# A nanobody against a DUF3072 domain-containing protein

The target is a DUF3072 domain-containing protein from *Pseudolabrys taiwanensis*.

Target sequence: MTTSDSTKGGPDAILSTGADAPMSEDQERTLRELSKDAREPEAFSRALTQTEAARRITVLRAKLKLMSEPPHTA

Starting nanobody, numbered sequentially along the chain: QVQLQESGGGLVQAGGSLRLSCAASGSIFDVLIMGWYRQAPGKQRELVAHSLSEDVTRYADSVKGRFTISRDNAKNTVYLQMNSLKPEDTAVYYCNALILDRGGRPGAYWGQGTQVTVSS

Computed backbone of the complex, before any changes:
């Protein structure tokens, strides 16, 4: 129980989370769902850092919101 | 505003190669996805390949092992190297990109298309 000061909202106190920090459980769940929904199965990996996972989550959300299916073939 | 410009299409004999290029220009902060779709007459437009990151690319099954996508992020340009071309690859190839503009707003963009014709 190390959260005696409950000040949240983007603390810089997490300075040990570098490129090697593994993605969180929340990121893993989110990325798994987004990779399936966006039809990007290769975007999911269990070996991602938090930085890489966050970027891929951002990209996939933008894809789902903004990239419509191509026009129907005639 | 952001614009996509394709080049590199043309006529080639079966077994030959072509390299397509697509350059993005305009109010660009970051390019999130770049890639290629194609559409043959009477067919649905289909994904050929796209790149979400250096390590994440996706290819249509029909082109795996023959086509290679690559990106030059300094030039906001994506390339499609097409080897061992078949008549079935004949189509209009469209560049497609998901781009953050200078205001940080994401948008989806399409090029005008470039014709690739593979003769048997």
């Amino acid at each position: 129980m190390t959260t005696s000061d409950s000040t949240k909202g983007g603390p810089d106190a997490i300075l040990s989370t570098g490129a090697d920090a593994p993605m969180s459980e929340d990121q893993e769940r989110t990325l798994r769902e987004l990779s399936k929904d966006a039809r990007e199965p290769e975007a999911f990996s269990r070996a991602l850092t938090q930085t890489e996972a966050a970027r891929r989550i951002t990209v996939l959300r933008a894809k789902l919101k903004l990239m419509s299916e191509p026009p129907h073939t005639a | 505003q952001v614009q996509l410009q394709e080049s590199g299409g043309g006529l080639v004999q079966a077994g030959g190669s072509l390299r397509l290029s697509c350059a993005a220009s305009g109010s660009i902060f970051d390019v999130l996805i770049m890639g290629w779709y194609r559409q043959a007459p009477g067919k649905q437009r289909e994904l050929v390949a796209h790149s979400l990151s250096e390590d994440v690319t996706r290819y249509a099954d029909s082109v795996k092992g023959r086509f290679t996508i690559s990106r030059d992020n300094a030039k906001n340009t994506v390339y499609l190297q097409m080897n061992s071309l078949k008549p079935e690859d004949t189509a209009v190839y469209y560049c497609n990109a998901l781009i953050l503009d200078r205001g940080g707003r994401p948008g989806a963009y399409w090029g005008q298309g470039t014709q690739v014709t593979v003769s048997s």

All structures and binding outcomes described here are computed, and none has been measured.

## Nonpolar contacts and their charged neighbours

The first design makes the substitution Leu52Trp in CDR2 of the binder, where leucine rests against the target's Glu40 and Val59. It is a poorer predicted binder than the starting nanobody, which serves as the reference until a design improves on it. No reliable pose is found for the variant. The indole ring is probably too large for the space that leucine fills.

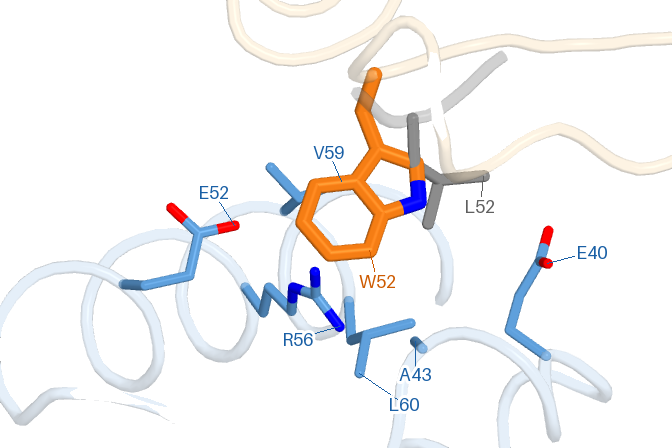
Leu52Trp, with the old side chain in gray, the new one in orange and target residues, including Glu40 and Val59, in blue. In every panel, a dashed line is a polar contact in that particular model; only those that persist from model to model count as bonds in the text.

Leu98Gly removes a CDR3 side chain that lies across Ala62, Lys63, Leu66 and Met67 of a target helix. The result is a poorer predicted binder, and its position on the target is uncertain. Glycine presumably leaves this largely nonpolar surface uncovered and may also loosen the loop.

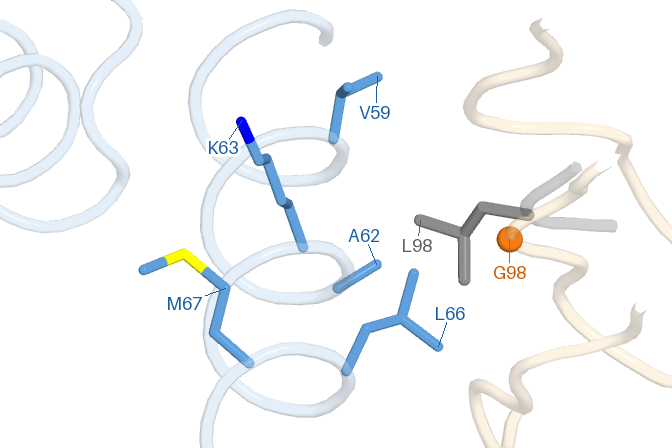
Leu98Gly beside target residues Ala62, Lys63, Leu66 and Met67.

In CDR2, Asp55Trp replaces an aspartate that only grazes the target's Arg56. This design is a poorer predicted binder than the reference. Its contacts cannot be assigned with confidence, but trading a negative charge for a bulky ring may be unfavorable beside an arginine, even when the original contact is light.

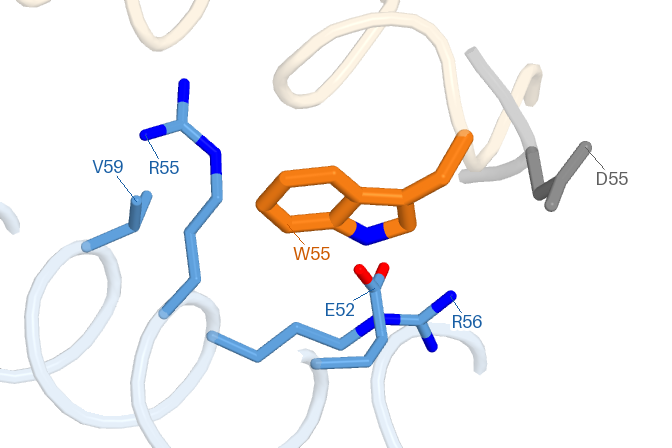
Asp55Trp with the target's Glu52, Arg55, Arg56 and Val59.

Leu32Gln puts an amide in CDR1, where leucine makes glancing contact with the target's Arg55, Val59 and Ala62. The substitution gives a poorer predicted binder with no dependable pose. A likely reason is that the valine and alanine side chains offer no hydrogen bonds to repay glutamine for the water it would shed.

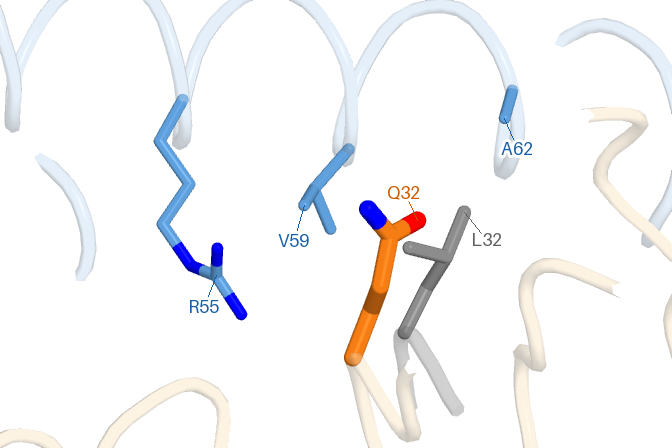
Leu32Gln near target residues Arg55, Val59 and Ala62.

Leu52Ile exchanges the leucine lying against the target's Glu40 and Val59 for its isomer. This too is a poorer predicted binder, and it cannot be placed reliably. Isoleucine has the same volume as leucine but branches closer to the backbone. Taken with the tryptophan result, this suggests that position 52 depends on shape as well as nonpolar character.

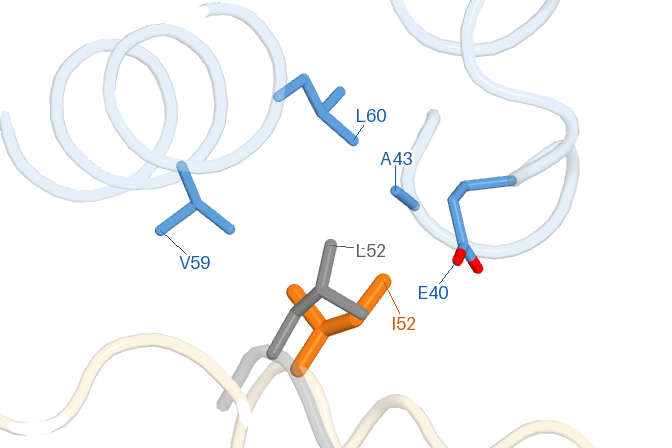
Leu52Ile among the target's Glu40, Ala43, Val59 and Leu60.

The next design combines Asp30Glu in CDR1 with Val56Gln in CDR2. The binder's Asp30 forms a salt bridge with the target's Arg55, and its Val56 sits against the target's Ala43. Together the substitutions make a poorer predicted binder whose pose is unresolved. The longer acid might misalign the salt bridge, or glutamine might suit a small nonpolar contact badly, but the two effects cannot be separated.

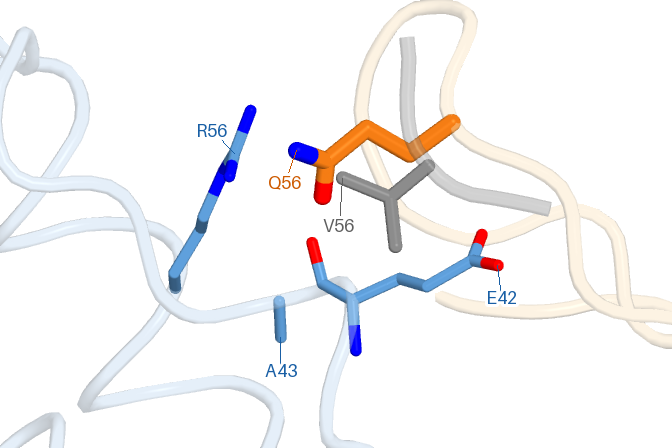
Val56Gln, with the variant laid onto the earlier design's pose, near target residues Glu42, Ala43 and Arg56.

Pro106Gly takes away the CDR3 ring that leans on the target's Leu66. The variant is a poorer predicted binder, again without a trustworthy pose. Proline supplies both a nonpolar surface and a restrained backbone, and the loss of either could account for the result.

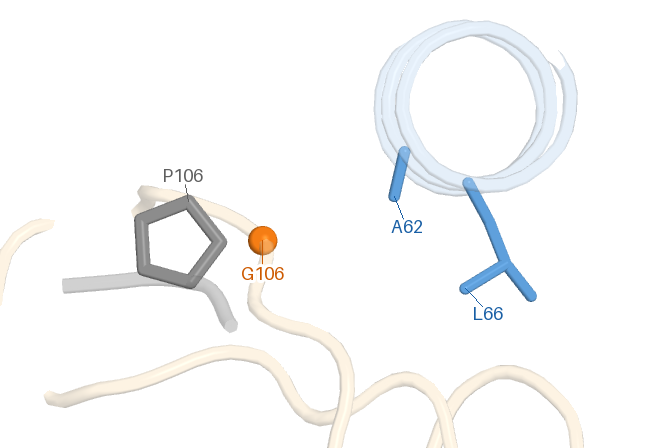
Pro106Gly with the target's Ala62 and Leu66.

## Around the target's Arg56, Glu40 and Leu66

Ser53Ala removes a hydroxyl from a CDR2 residue that just brushes the target's Arg56. This design is a better predicted binder and becomes the reference, so Ala53 is carried forward. Alanine touches Arg56 as lightly as serine does, but the binder's Asp55 now forms a salt bridge with that arginine. The benefit therefore seems indirect, perhaps arising from a small adjustment of the loop that brings the charges together.

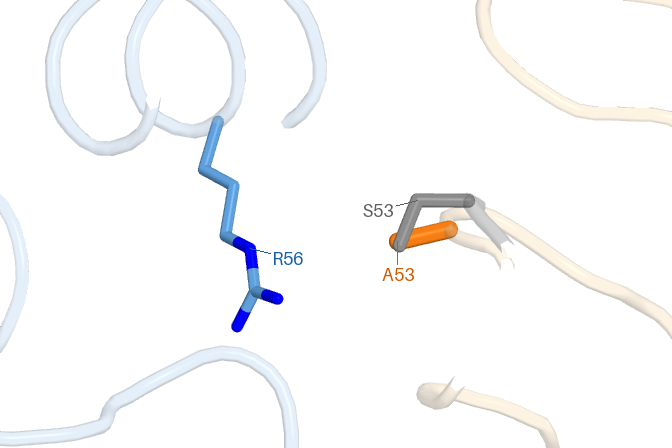
Ser53Ala next to the target's Arg56.

His50Lys places a positive charge in CDR2, where histidine is hydrogen-bonded to the target's Glu40. Compared with the new reference, it is a poorer predicted binder. Lysine does form a salt bridge with Glu40, but it also lies close to the target's Lys63, and the pose shifts. The binder's Ile33 loses its contact with Lys63, and its Arg58 escapes that like charge but gives up a hydrogen bond to the backbone of the target's Arg39. Binder Pro106 gains contact with target Lys65, while binder Asp55 approaches another acid, target Glu52. Repulsion and lost contacts appear to outweigh the new ion pair.

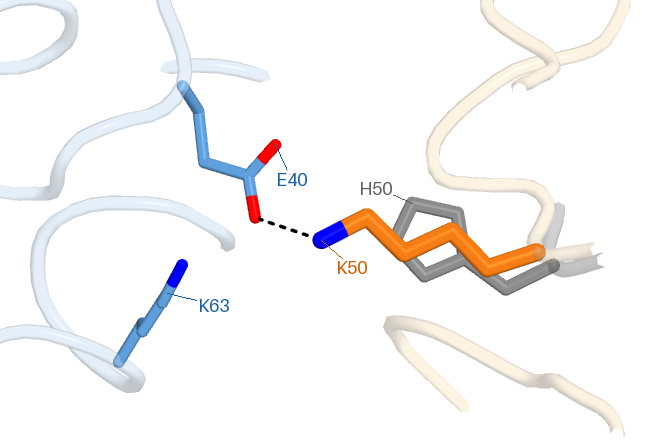
His50Lys, with the old binder laid onto the new pose, beside the target's Glu40 and Lys63.

Pro106Leu offers a larger, more flexible side chain in place of the proline on the target's Leu66. The outcome is a poorer predicted binder. Leucine makes only faint contact with the target's Ala62, and the binder's Leu98 comes away from the target's Lys63. As with glycine, the inference is that proline's compact ring helps seat CDR3 on the helix.

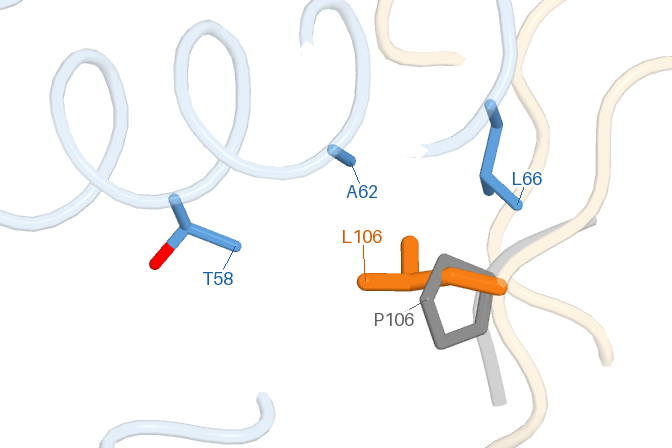
Pro106Leu, with the old binder laid onto the new pose, near target residues Thr58, Ala62 and Leu66.

His50Arg and Leu98Phe are made together. In the reference, the histidine bonds to the target's Glu40 and the leucine covers its Ala62, Lys63 and Leu66. The pair yields a far poorer predicted binder, for which no convincing pose emerges. Arginine may meet the same repulsion as lysine, and phenylalanine may crowd the helix, although neither is tested alone.

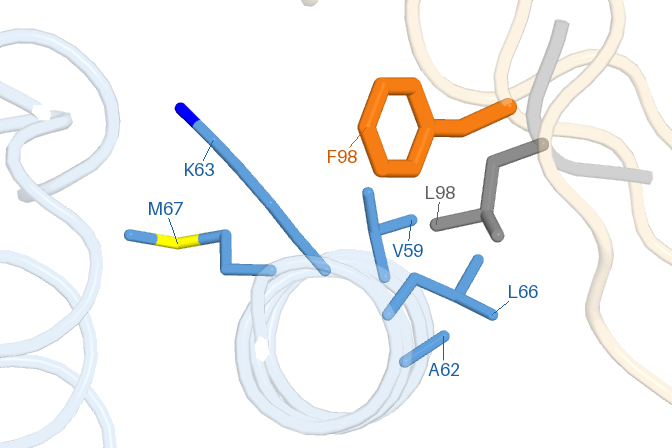
Leu98Phe with target residues Val59, Ala62, Lys63, Leu66 and Met67.

## CDR1 and the target helix from Arg55 to Ala62

Asp30Leu replaces the acid paired with the target's Arg55 by a nonpolar side chain of similar shape. This makes a poorer predicted binder. The salt bridge is gone, leucine scarcely reaches the target's Thr58, and the pose moves. A backbone hydrogen bond linking the binder's Val31 to Arg55 is also lost, as is the contact of binder Leu98 with target Ala62. The aspartate thus appears to help position other parts of the interface.

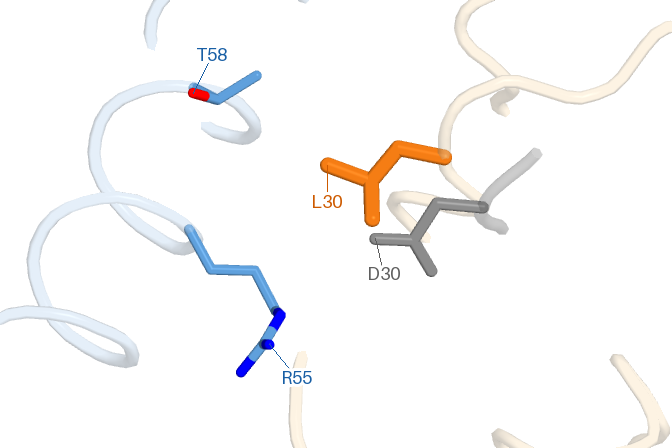
Asp30Leu beside the target's Arg55 and Thr58.

Asp30Trp exchanges the same salt-bridging aspartate for a large aromatic residue. It is likewise a poorer predicted binder than the reference. Tryptophan spreads over the target's Arg55, Thr58 and Val59, yet the pose shifts and the binder's Val31 again loses its backbone hydrogen bond. Added contact surface apparently cannot make up for the polar interactions with Arg55.

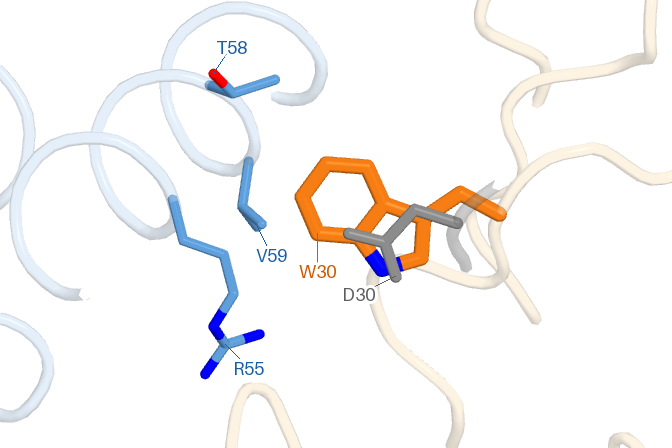
Asp30Trp with target residues Arg55, Thr58 and Val59.

Leu32Tyr introduces an aromatic ring where leucine, in the current reference, rests on the target's Val59. The design is a better predicted binder and takes over as the reference, carrying both Tyr32 and Ala53. Tyrosine keeps the contact with Val59 and extends to the target's Thr58 and Ala62. Its flat ring probably suits these short side chains on neighbouring helical turns, providing a broad nonpolar face that glutamine lacks.

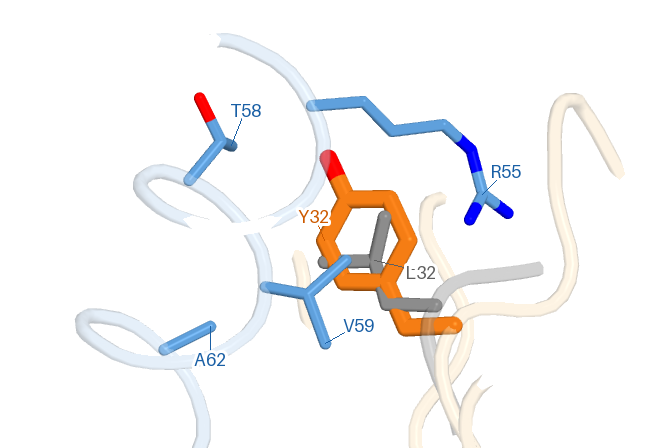
Leu32Tyr with the target's Arg55, Thr58, Val59 and Ala62.

The following design pairs Tyr32Leu with Pro106Phe. The tyrosine lies over the target's Thr58, Val59 and Ala62, and the proline now touches both Ala62 and Leu66. A far poorer predicted binder results. Leu32 reaches only Val59, while Phe106 settles on Thr58 and Ala62 and leaves Leu66. Undoing the tyrosine substitution probably explains part of the decline. A ring supplied from CDR3 does not compensate and may carry a cost of its own.

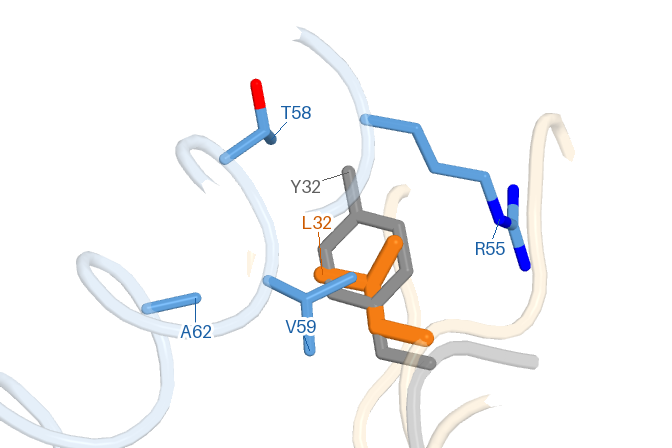
Tyr32Leu near target residues Arg55, Thr58, Val59 and Ala62.

## The rim at the target's Glu42 and Met67

Thr57Arg in CDR2 comes with Ala108Asn in CDR3. The threonine only skims the target's Glu42, and the alanine is in similarly light contact with its Leu66. This combination is a better predicted binder, and both substitutions pass into the reference. The new contacts remain marginal, Arg57 with Glu42 and Asn108 with the target's Leu66 and Met67. Attraction between arginine and glutamate is conceivable, but the contacts do not explain the gain, and neither substitution can be credited alone.

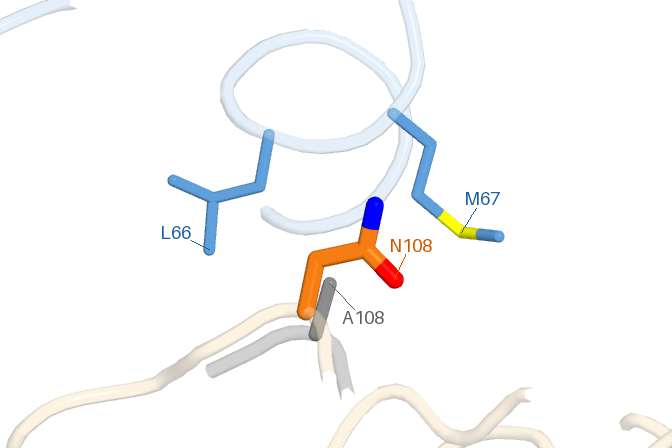
Ala108Asn beside the target's Leu66 and Met67.

Val56Tyr enlarges a CDR2 residue that sits against the target's Glu42 and Ala43. Relative to the reference, it is a poorer predicted binder. Tyrosine retains those contacts and adds a hydrogen bond to the target's Glu40, but binder Leu98 parts from target Met67 and binder Pro106 from target Leu66. Accommodating the ring in CDR2 may cost more in CDR3 packing than the hydrogen bond returns.

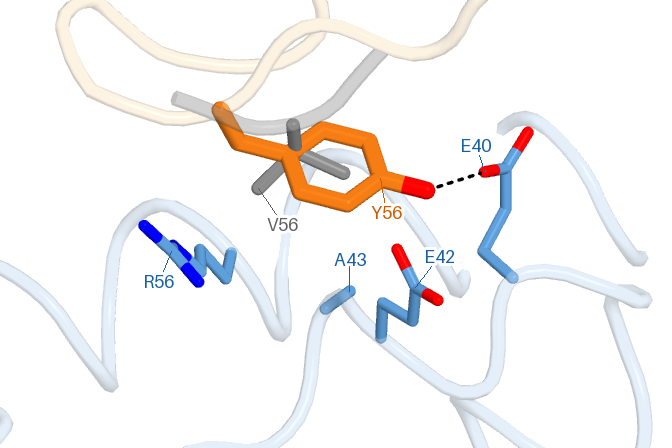
Val56Tyr among target residues Glu40, Glu42, Ala43 and Arg56.

## The interface as a whole

The best design overall carries Leu32Tyr, Ser53Ala, Thr57Arg and Ala108Asn. It is a far better predicted binder than the starting nanobody, and its interface is modelled with moderate confidence.

Final sequence: QVQLQESGGGLVQAGGSLRLSCAASGSIFDVYIMGWYRQAPGKQRELVAHSLAEDVRRYADSVKGRFTISRDNAKNTVYLQMNSLKPEDTAVYYCNALILDRGGRPGNYWGQGTQVTVSS

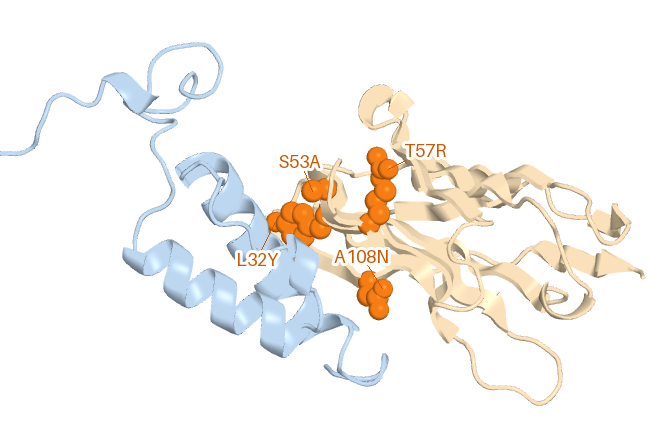
The final complex, with the target in pale blue, the binder in pale orange and the side chains that differ from the start as orange spheres.

The predictions favor a binder that covers the target helix from Thr58 to Met67 with closely fitting, largely nonpolar side chains. Binder Tyr32 lies over target Thr58, Val59 and Ala62, and binder Ile33 over Val59 and Lys63. In CDR3, Leu98 spans the target's Ala62, Lys63, Leu66 and Met67, with Pro106 also meeting Leu66. In CDR2, leucine is preferred at position 52, against the target's Glu40 and Val59, and a compact valine at 56, against its Glu42 and Ala43.

Around this packing, the favored polar residues are aspartates at binder positions 30 and 55, paired with the target's Arg55 and Arg56 respectively, with alanine at 53 apparently assisting the latter pair. Binder His50 hydrogen-bonds to target Glu40, and backbone hydrogen bonds join binder Val31 to target Arg55 and binder Arg58 to target Arg39. The binder's Arg57 and Asn108 are supported only as a pair.

The predictions disfavor removing either aspartate, placing a positive charge at position 50 near the target's Lys63, putting glutamine at 32, and reshaping the side chains at 52, 56, 98 or 106 in the ways tried. On this target, a new salt bridge, hydrogen bond or aromatic contact tends to lower predicted binding when it displaces contacts elsewhere.